# Shaping a nanobody against a phage connector protein

The target is the phage gp6-like head-tail connector protein.

Target sequence: MIDLAKAKLHCRVDHDDEDTLIQAYIDAANEQIQAHLDRKVITTEAERVNENDLVDNKALDAARLLFVAHLYANREATIQATIELPLGYWSLIQPYRNMGV

Starting nanobody, numbered sequentially rather than by an antibody scheme: EVQLVESGGRLVRTGGSLRLSCAASGYTFSVYAMGWFRQAPGKEREVVAAISGSAKFIWYADSVKGRFTISRDNAKNTVYLQMNSLKPEDTAVYYCARIKLFFLGHVSAEDADYWGQGTQVTVSS

All structures and outcomes here are computed predictions, not laboratory measurements.

## CDR2 and CDR3 on the target's helices

The first trial combines Phe57→Tyr in CDR2 with Phe103→Ile in CDR3, a pair predicted to be tolerated. Tyr57 gains a hydrogen bond to target Asp27 but gives up packing against Ala28 and Glu31. The smaller Ile103 keeps target Leu71 and loses Phe67 and Ile83. Gains and losses may cancel, and the starting design remains the running best.

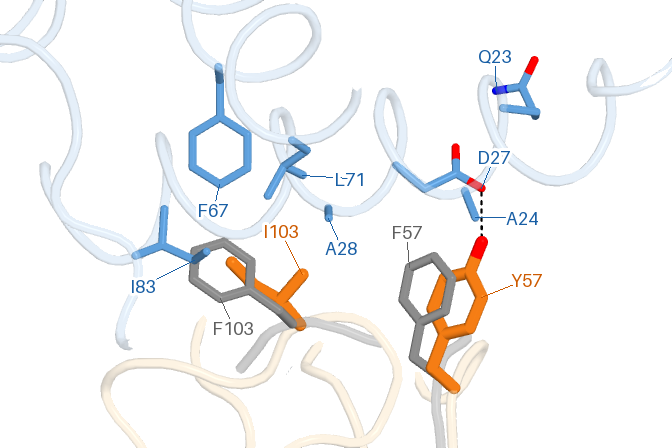
Phe57→Tyr and Phe103→Ile near target Asp27, Ala28, Phe67, Leu71 and Ile83, with old side chains gray, new ones orange and target residues blue. These views use one predicted model apiece and draw its polar contacts as dashes; some don't hold up in repeat predictions, and the text doesn't count them.

## CDR1 and the target loop around Lys40

Ser30→Asp is predicted to be advantageous. Serine only grazes target Lys40, whereas the negatively charged aspartate forms a salt bridge with it. Binder Thr28 loses its hydrogen bonds to target Asp38, so the bridge is part of a wider rearrangement. Asp30 joins the running best.

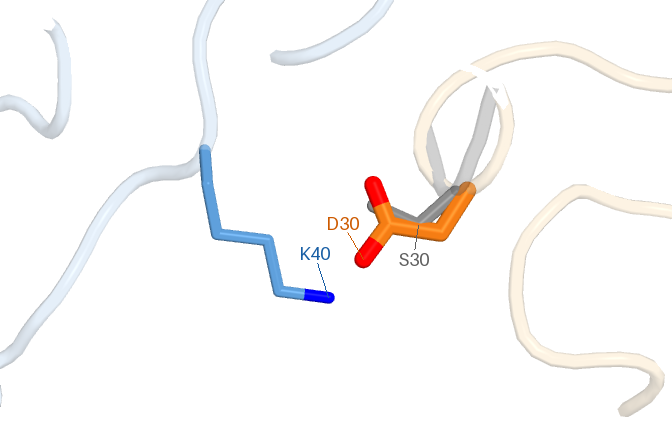
Ser30→Asp beside target Lys40.

Next door, Val31→Ile is also predicted to be advantageous and is carried forward. Valine rests against target Gln34 and Lys40, and isoleucine, one carbon larger, reaches Asp38 and Arg39 as well. This fuller fit probably outweighs the packing lost between binder Tyr32 and target Asp38, and between binder Leu101 and target Gln32.

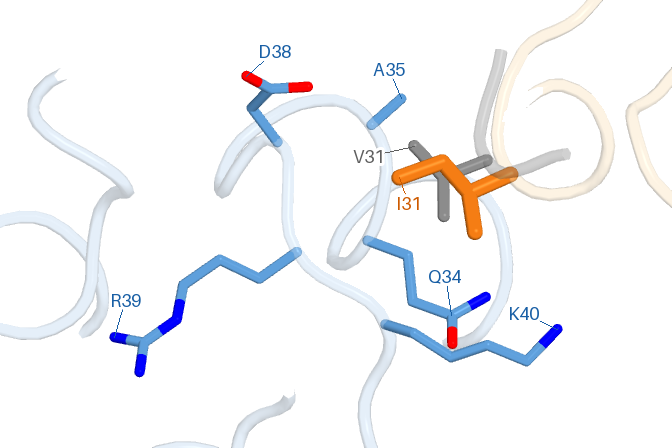
Val31→Ile among target Gln34, Asp38, Arg39 and Lys40.

## Across the interface: the target's Phe67, Lys40 and Glu31 regions

In CDR3, the prediction for Phe103→Met is neutral. Flexible, nonpolar methionine keeps target Phe67 and Ile83 and trades Gln32 for Leu71, suggesting that this patch accepts more than one hydrophobic shape. The running best retains Phe103.

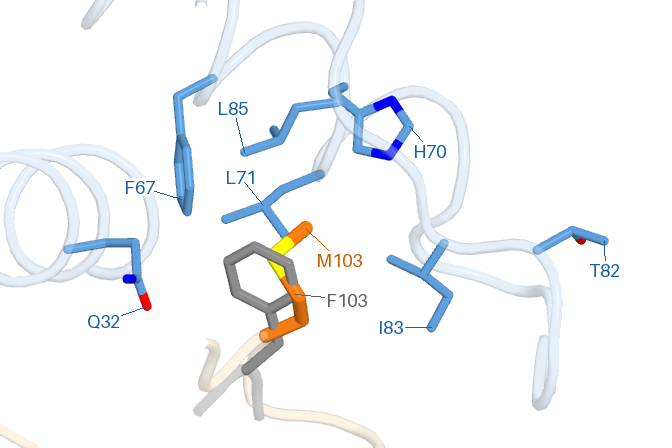
Phe103→Met with target Gln32, Phe67, Leu71 and Ile83.

Back in CDR1, Ile31→Glu is predicted to be severely damaging and is discarded. The variant cannot be placed reliably on the target, so its contacts are unknown. A charged side chain is plausibly a poor substitute for isoleucine's nonpolar packing.

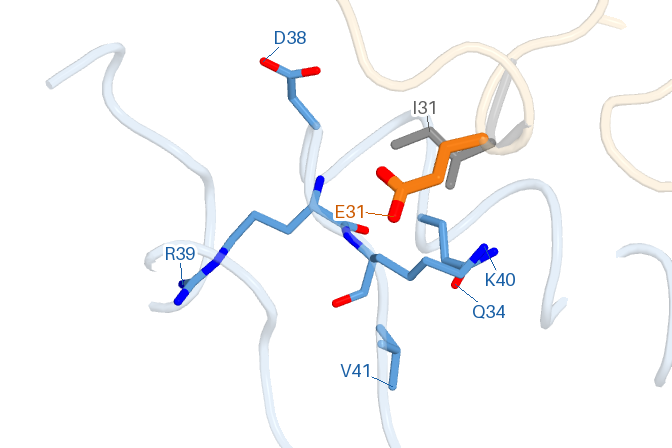
Ile31→Glu, overlaid on the earlier design's pose, near target Gln34, Asp38, Arg39 and Lys40.

The CDR2 swap Ser52→Asn also comes out as strongly damaging in the prediction. Like serine, asparagine hydrogen-bonds to target Glu31, and it adds packing there, while binder Phe57 loses touch with target Ala28 and Glu31. The larger side chain may crowd this corner, though the contacts hardly explain so large a drop. Ser52 stays.

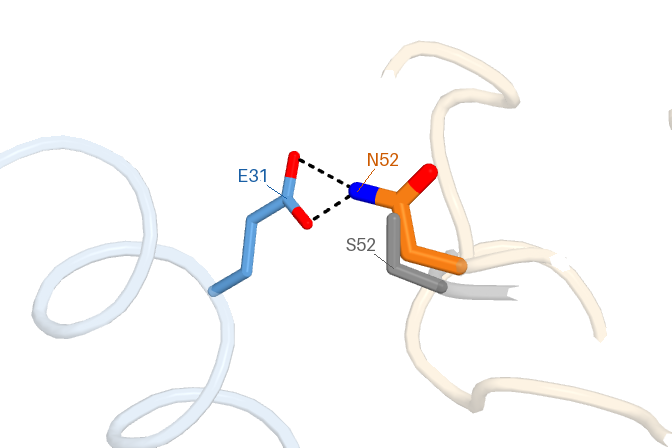
Ser52→Asn beside target Glu31.

Ile31→Ser is predicted to be severely damaging, and no trustworthy pose emerges. With both a small polar residue and a longer acidic one failing here, the likely common cause is loss of nonpolar bulk against the target loop. Ile31 is kept.

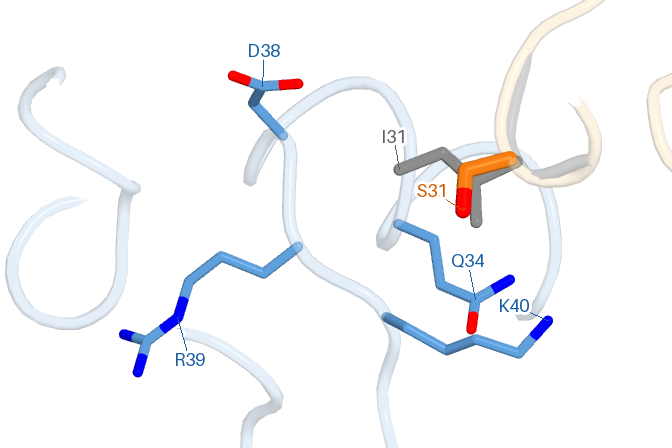
Ile31→Ser, overlaid on the earlier design's pose, near target Gln34, Asp38, Arg39 and Lys40.

The reversal Asp30→Ser is predicted to be tolerated. The salt bridge to target Lys40 disappears, and serine makes no lasting contact in its place. The bridge therefore seems dispensable now that Ile31 is present, a reminder that a swap's value can depend on its neighbours. The running best keeps Asp30.

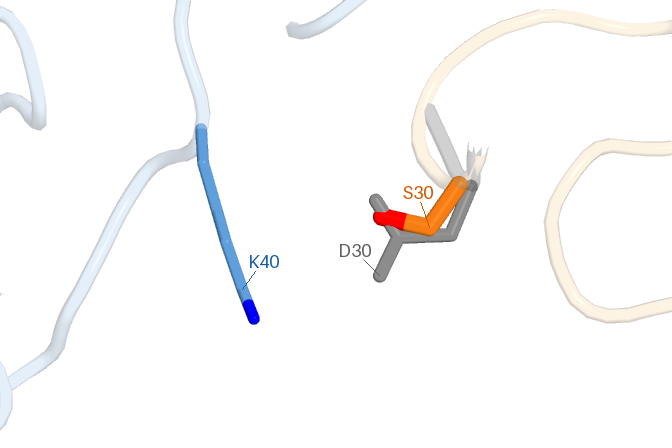
Asp30→Ser beside target Lys40.

For Ser52→Asp, the predicted effect is severely damaging, and serine again stays. No dependable pose is available, but the swap would replace a hydrogen-bond partner of target Glu31 with a like charge. Since neutral asparagine also fails, size may matter as well as repulsion.

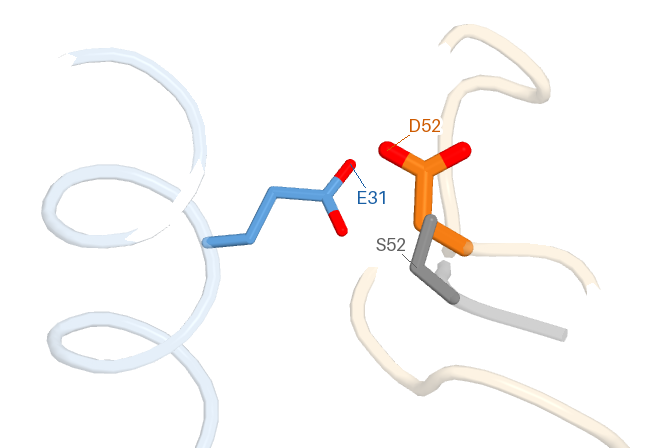
Ser52→Asp with target Glu31.

Together, Phe57→His in CDR2 and Leu104→Val in CDR3 are predicted to be damaging, and neither is kept. His57 holds on to target Ala24 and Asp27 but loses Ala28 and Glu31, while Val104 still touches target Tyr25. Both swaps shrink the nonpolar surface offered to this helix, and either could be responsible.

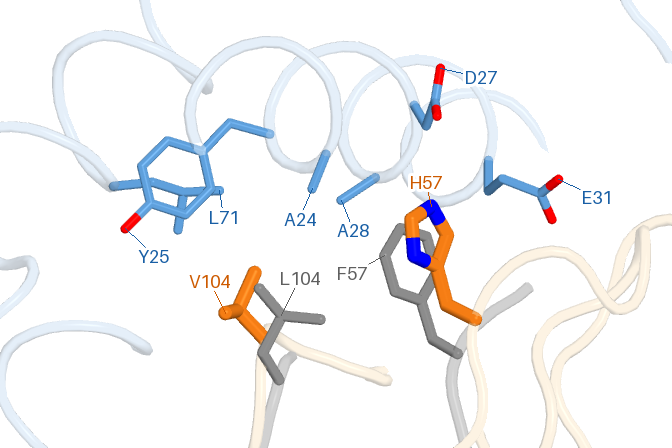
Phe57→His and Leu104→Val near target Ala24, Tyr25, Asp27, Ala28 and Glu31.

## CDR3 around target Gln32, His36 and Gln80

Phe102→Thr is predicted to be tolerated. The backbone hydrogen bond to target Gln32 persists, and threonine adds further hydrogen bonding to that residue and packs against it and Glu31. Extra contacts need not improve a design, perhaps because polar groups must give up water to make them. Phe102 remains.

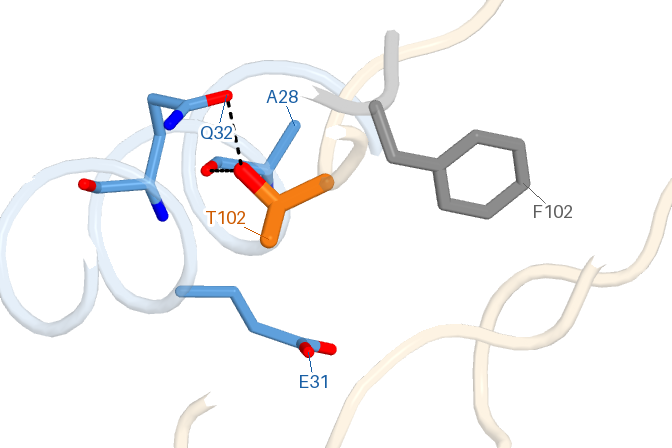
Phe102→Thr near target Ala28, Glu31 and Gln32, with the old binder overlaid on the new pose.

The next trial pairs Lys100→Leu with Leu101→His, and the prediction is advantageous. Leu100 preserves the backbone hydrogen bond to target Gln32 and adds both a backbone bond and packing with His36. Where Leu101 only brushes target Gln32 and His36, His101 hydrogen-bonds to His36 and lies against Trp90. Both swaps enter the running best, though their contributions cannot be separated.

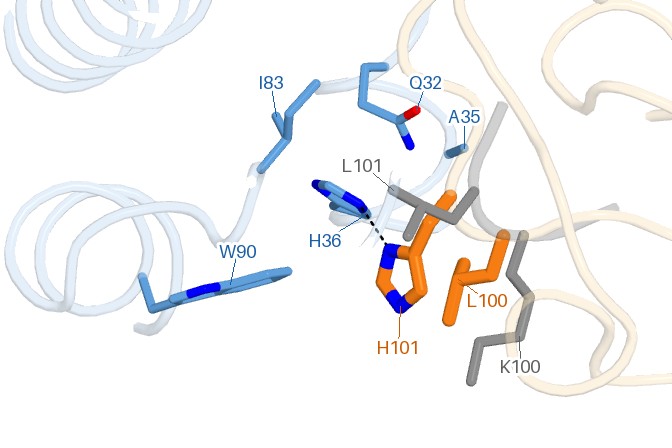
Lys100→Leu and Leu101→His with target Gln32, His36 and Trp90.

Phe103→Tyr is predicted to be advantageous and is adopted. The ring still sits against target Gln32, Phe67, Ile83 and Leu85, and exchanges Leu71 for His36. Elsewhere, binder Asp111 gains a hydrogen bond to target Thr82, while binder His101 stops packing against His36. A ring with a polar tip may suit this boundary between hydrophobic and polar residues, although no hydrogen bond from the hydroxyl appears.

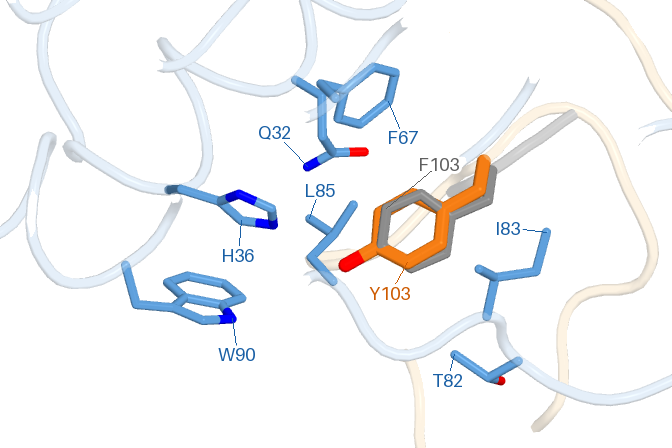
Phe103→Tyr among target Gln32, His36, Phe67, Ile83 and Leu85.

With Gly105→Leu, the predicted effect is again advantageous. Glycine has no side chain and makes no stable contact, whereas leucine nestles against target Ala77, Ile79, Gln80 and Ile83. Binder His101 and Tyr103 also gain backbone hydrogen bonds to target Gln80. These additions appear to outweigh the lost contacts of binder Leu104 with target Tyr25 and binder Asp111 with target Thr82. Leu105 is carried forward.

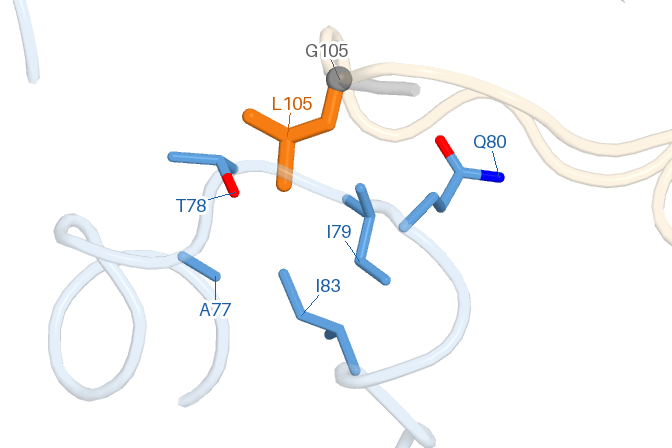
Gly105→Leu with target Ala77, Ile79, Gln80 and Ile83.

Leu100→Asp is predicted to be damaging. The backbone hydrogen bonds to target Gln32 and His36 survive, but the packing against His36 goes. This suggests that leucine's nonpolar side chain contributes something beyond the backbone, and the running best keeps it.

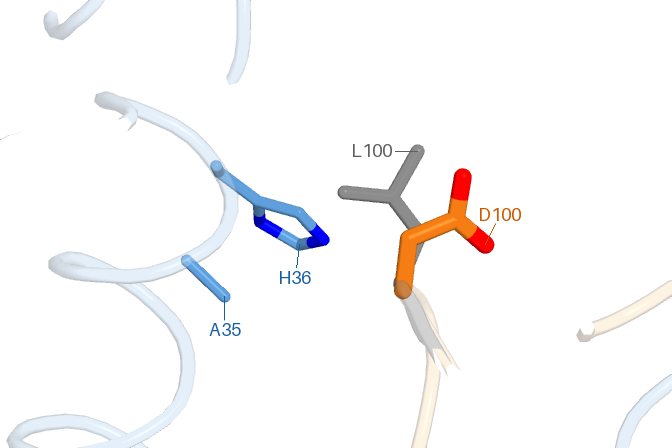
Leu100→Asp beside target Ala35 and His36.

## CDR2 and CDR3 beside the target's Ala24–Glu31 stretch

Combining Ser54→Asp with Leu104→Ile is predicted to be strongly damaging, so both are dropped. Asp54 keeps the backbone hydrogen bond to target Glu31 but replaces serine's side-chain bond with a nearby like charge. Ile104 retains target Ala24 and Ala28 and adds Tyr25, while CDR3 loses backbone bonds to target Gln32 and Gln80. Repulsion is a plausible cause, but this trial does not isolate it.

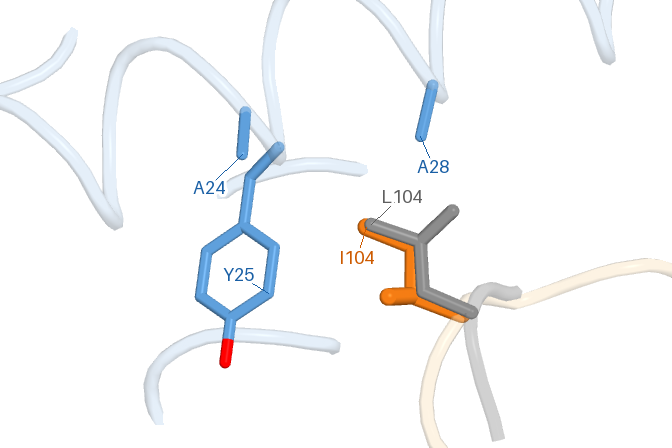
Leu104→Ile with target Ala24, Tyr25 and Ala28.

Leu104→Arg with Val107→Leu is likewise predicted to be strongly damaging. Arg104 leaves target Ala24 and Ala28 to lie against Thr82 and form a salt bridge with Glu84. Leu107 loses valine's faint touch on target Gln80, and binder His101 and Tyr103 also shed contacts with Gln80. The bridge apparently cannot pay for the disturbance to CDR3, which either swap might cause. Neither is kept.

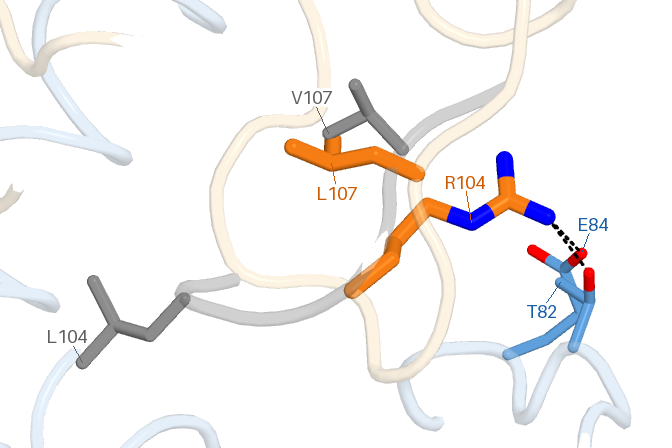
Leu104→Arg and Val107→Leu near target Thr82 and Glu84, with the old binder overlaid on the new pose.

## The whole interface

The overall best design carries Ser30→Asp, Val31→Ile, Lys100→Leu, Leu101→His, Phe103→Tyr and Gly105→Leu. It is predicted to be far better than the start, with a confidently modelled interface.

Its sequence: EVQLVESGGRLVRTGGSLRLSCAASGYTFDIYAMGWFRQAPGKEREVVAAISGSAKFIWYADSVKGRFTISRDNAKNTVYLQMNSLKPEDTAVYYCARILHFYLLHVSAEDADYWGQGTQVTVSS

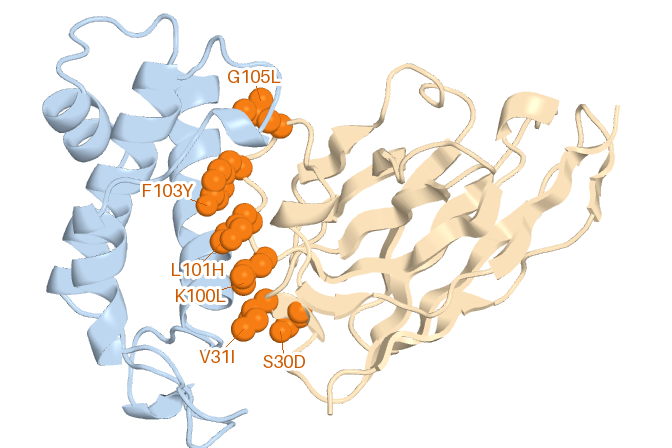
The final complex, with the target pale blue, the binder pale orange and side chains that differ from the start as orange spheres.

In CDR1, the predictions favor a branched nonpolar isoleucine at binder position 31, against target Gln34 and the Asp38–Lys40 loop. With it in place, the Asp30 salt bridge appears optional. In CDR2, they favor keeping small, uncharged serines at 52 and 54 near target Glu31, with binder Lys56 and Phe57 meeting target Asp27.

In CDR3, they favor Leu100 and His101 together by target His36, tyrosine at 103 on the patch around target Phe67, and leucine at 105 against the target's Ala77–Ile83 stretch. Nonpolar Leu104 covers target Ala24 and Ala28, backbone hydrogen bonds tie the loop to target Gln32, His36 and Gln80, and position 102 accepts phenylalanine or threonine.

The predictions disfavor glutamate or serine at 31, asparagine or aspartate at 52, and aspartate at 100. Aspartate at 54, histidine at 57 and arginine at 104 also warrant caution, although each is tested only alongside another swap.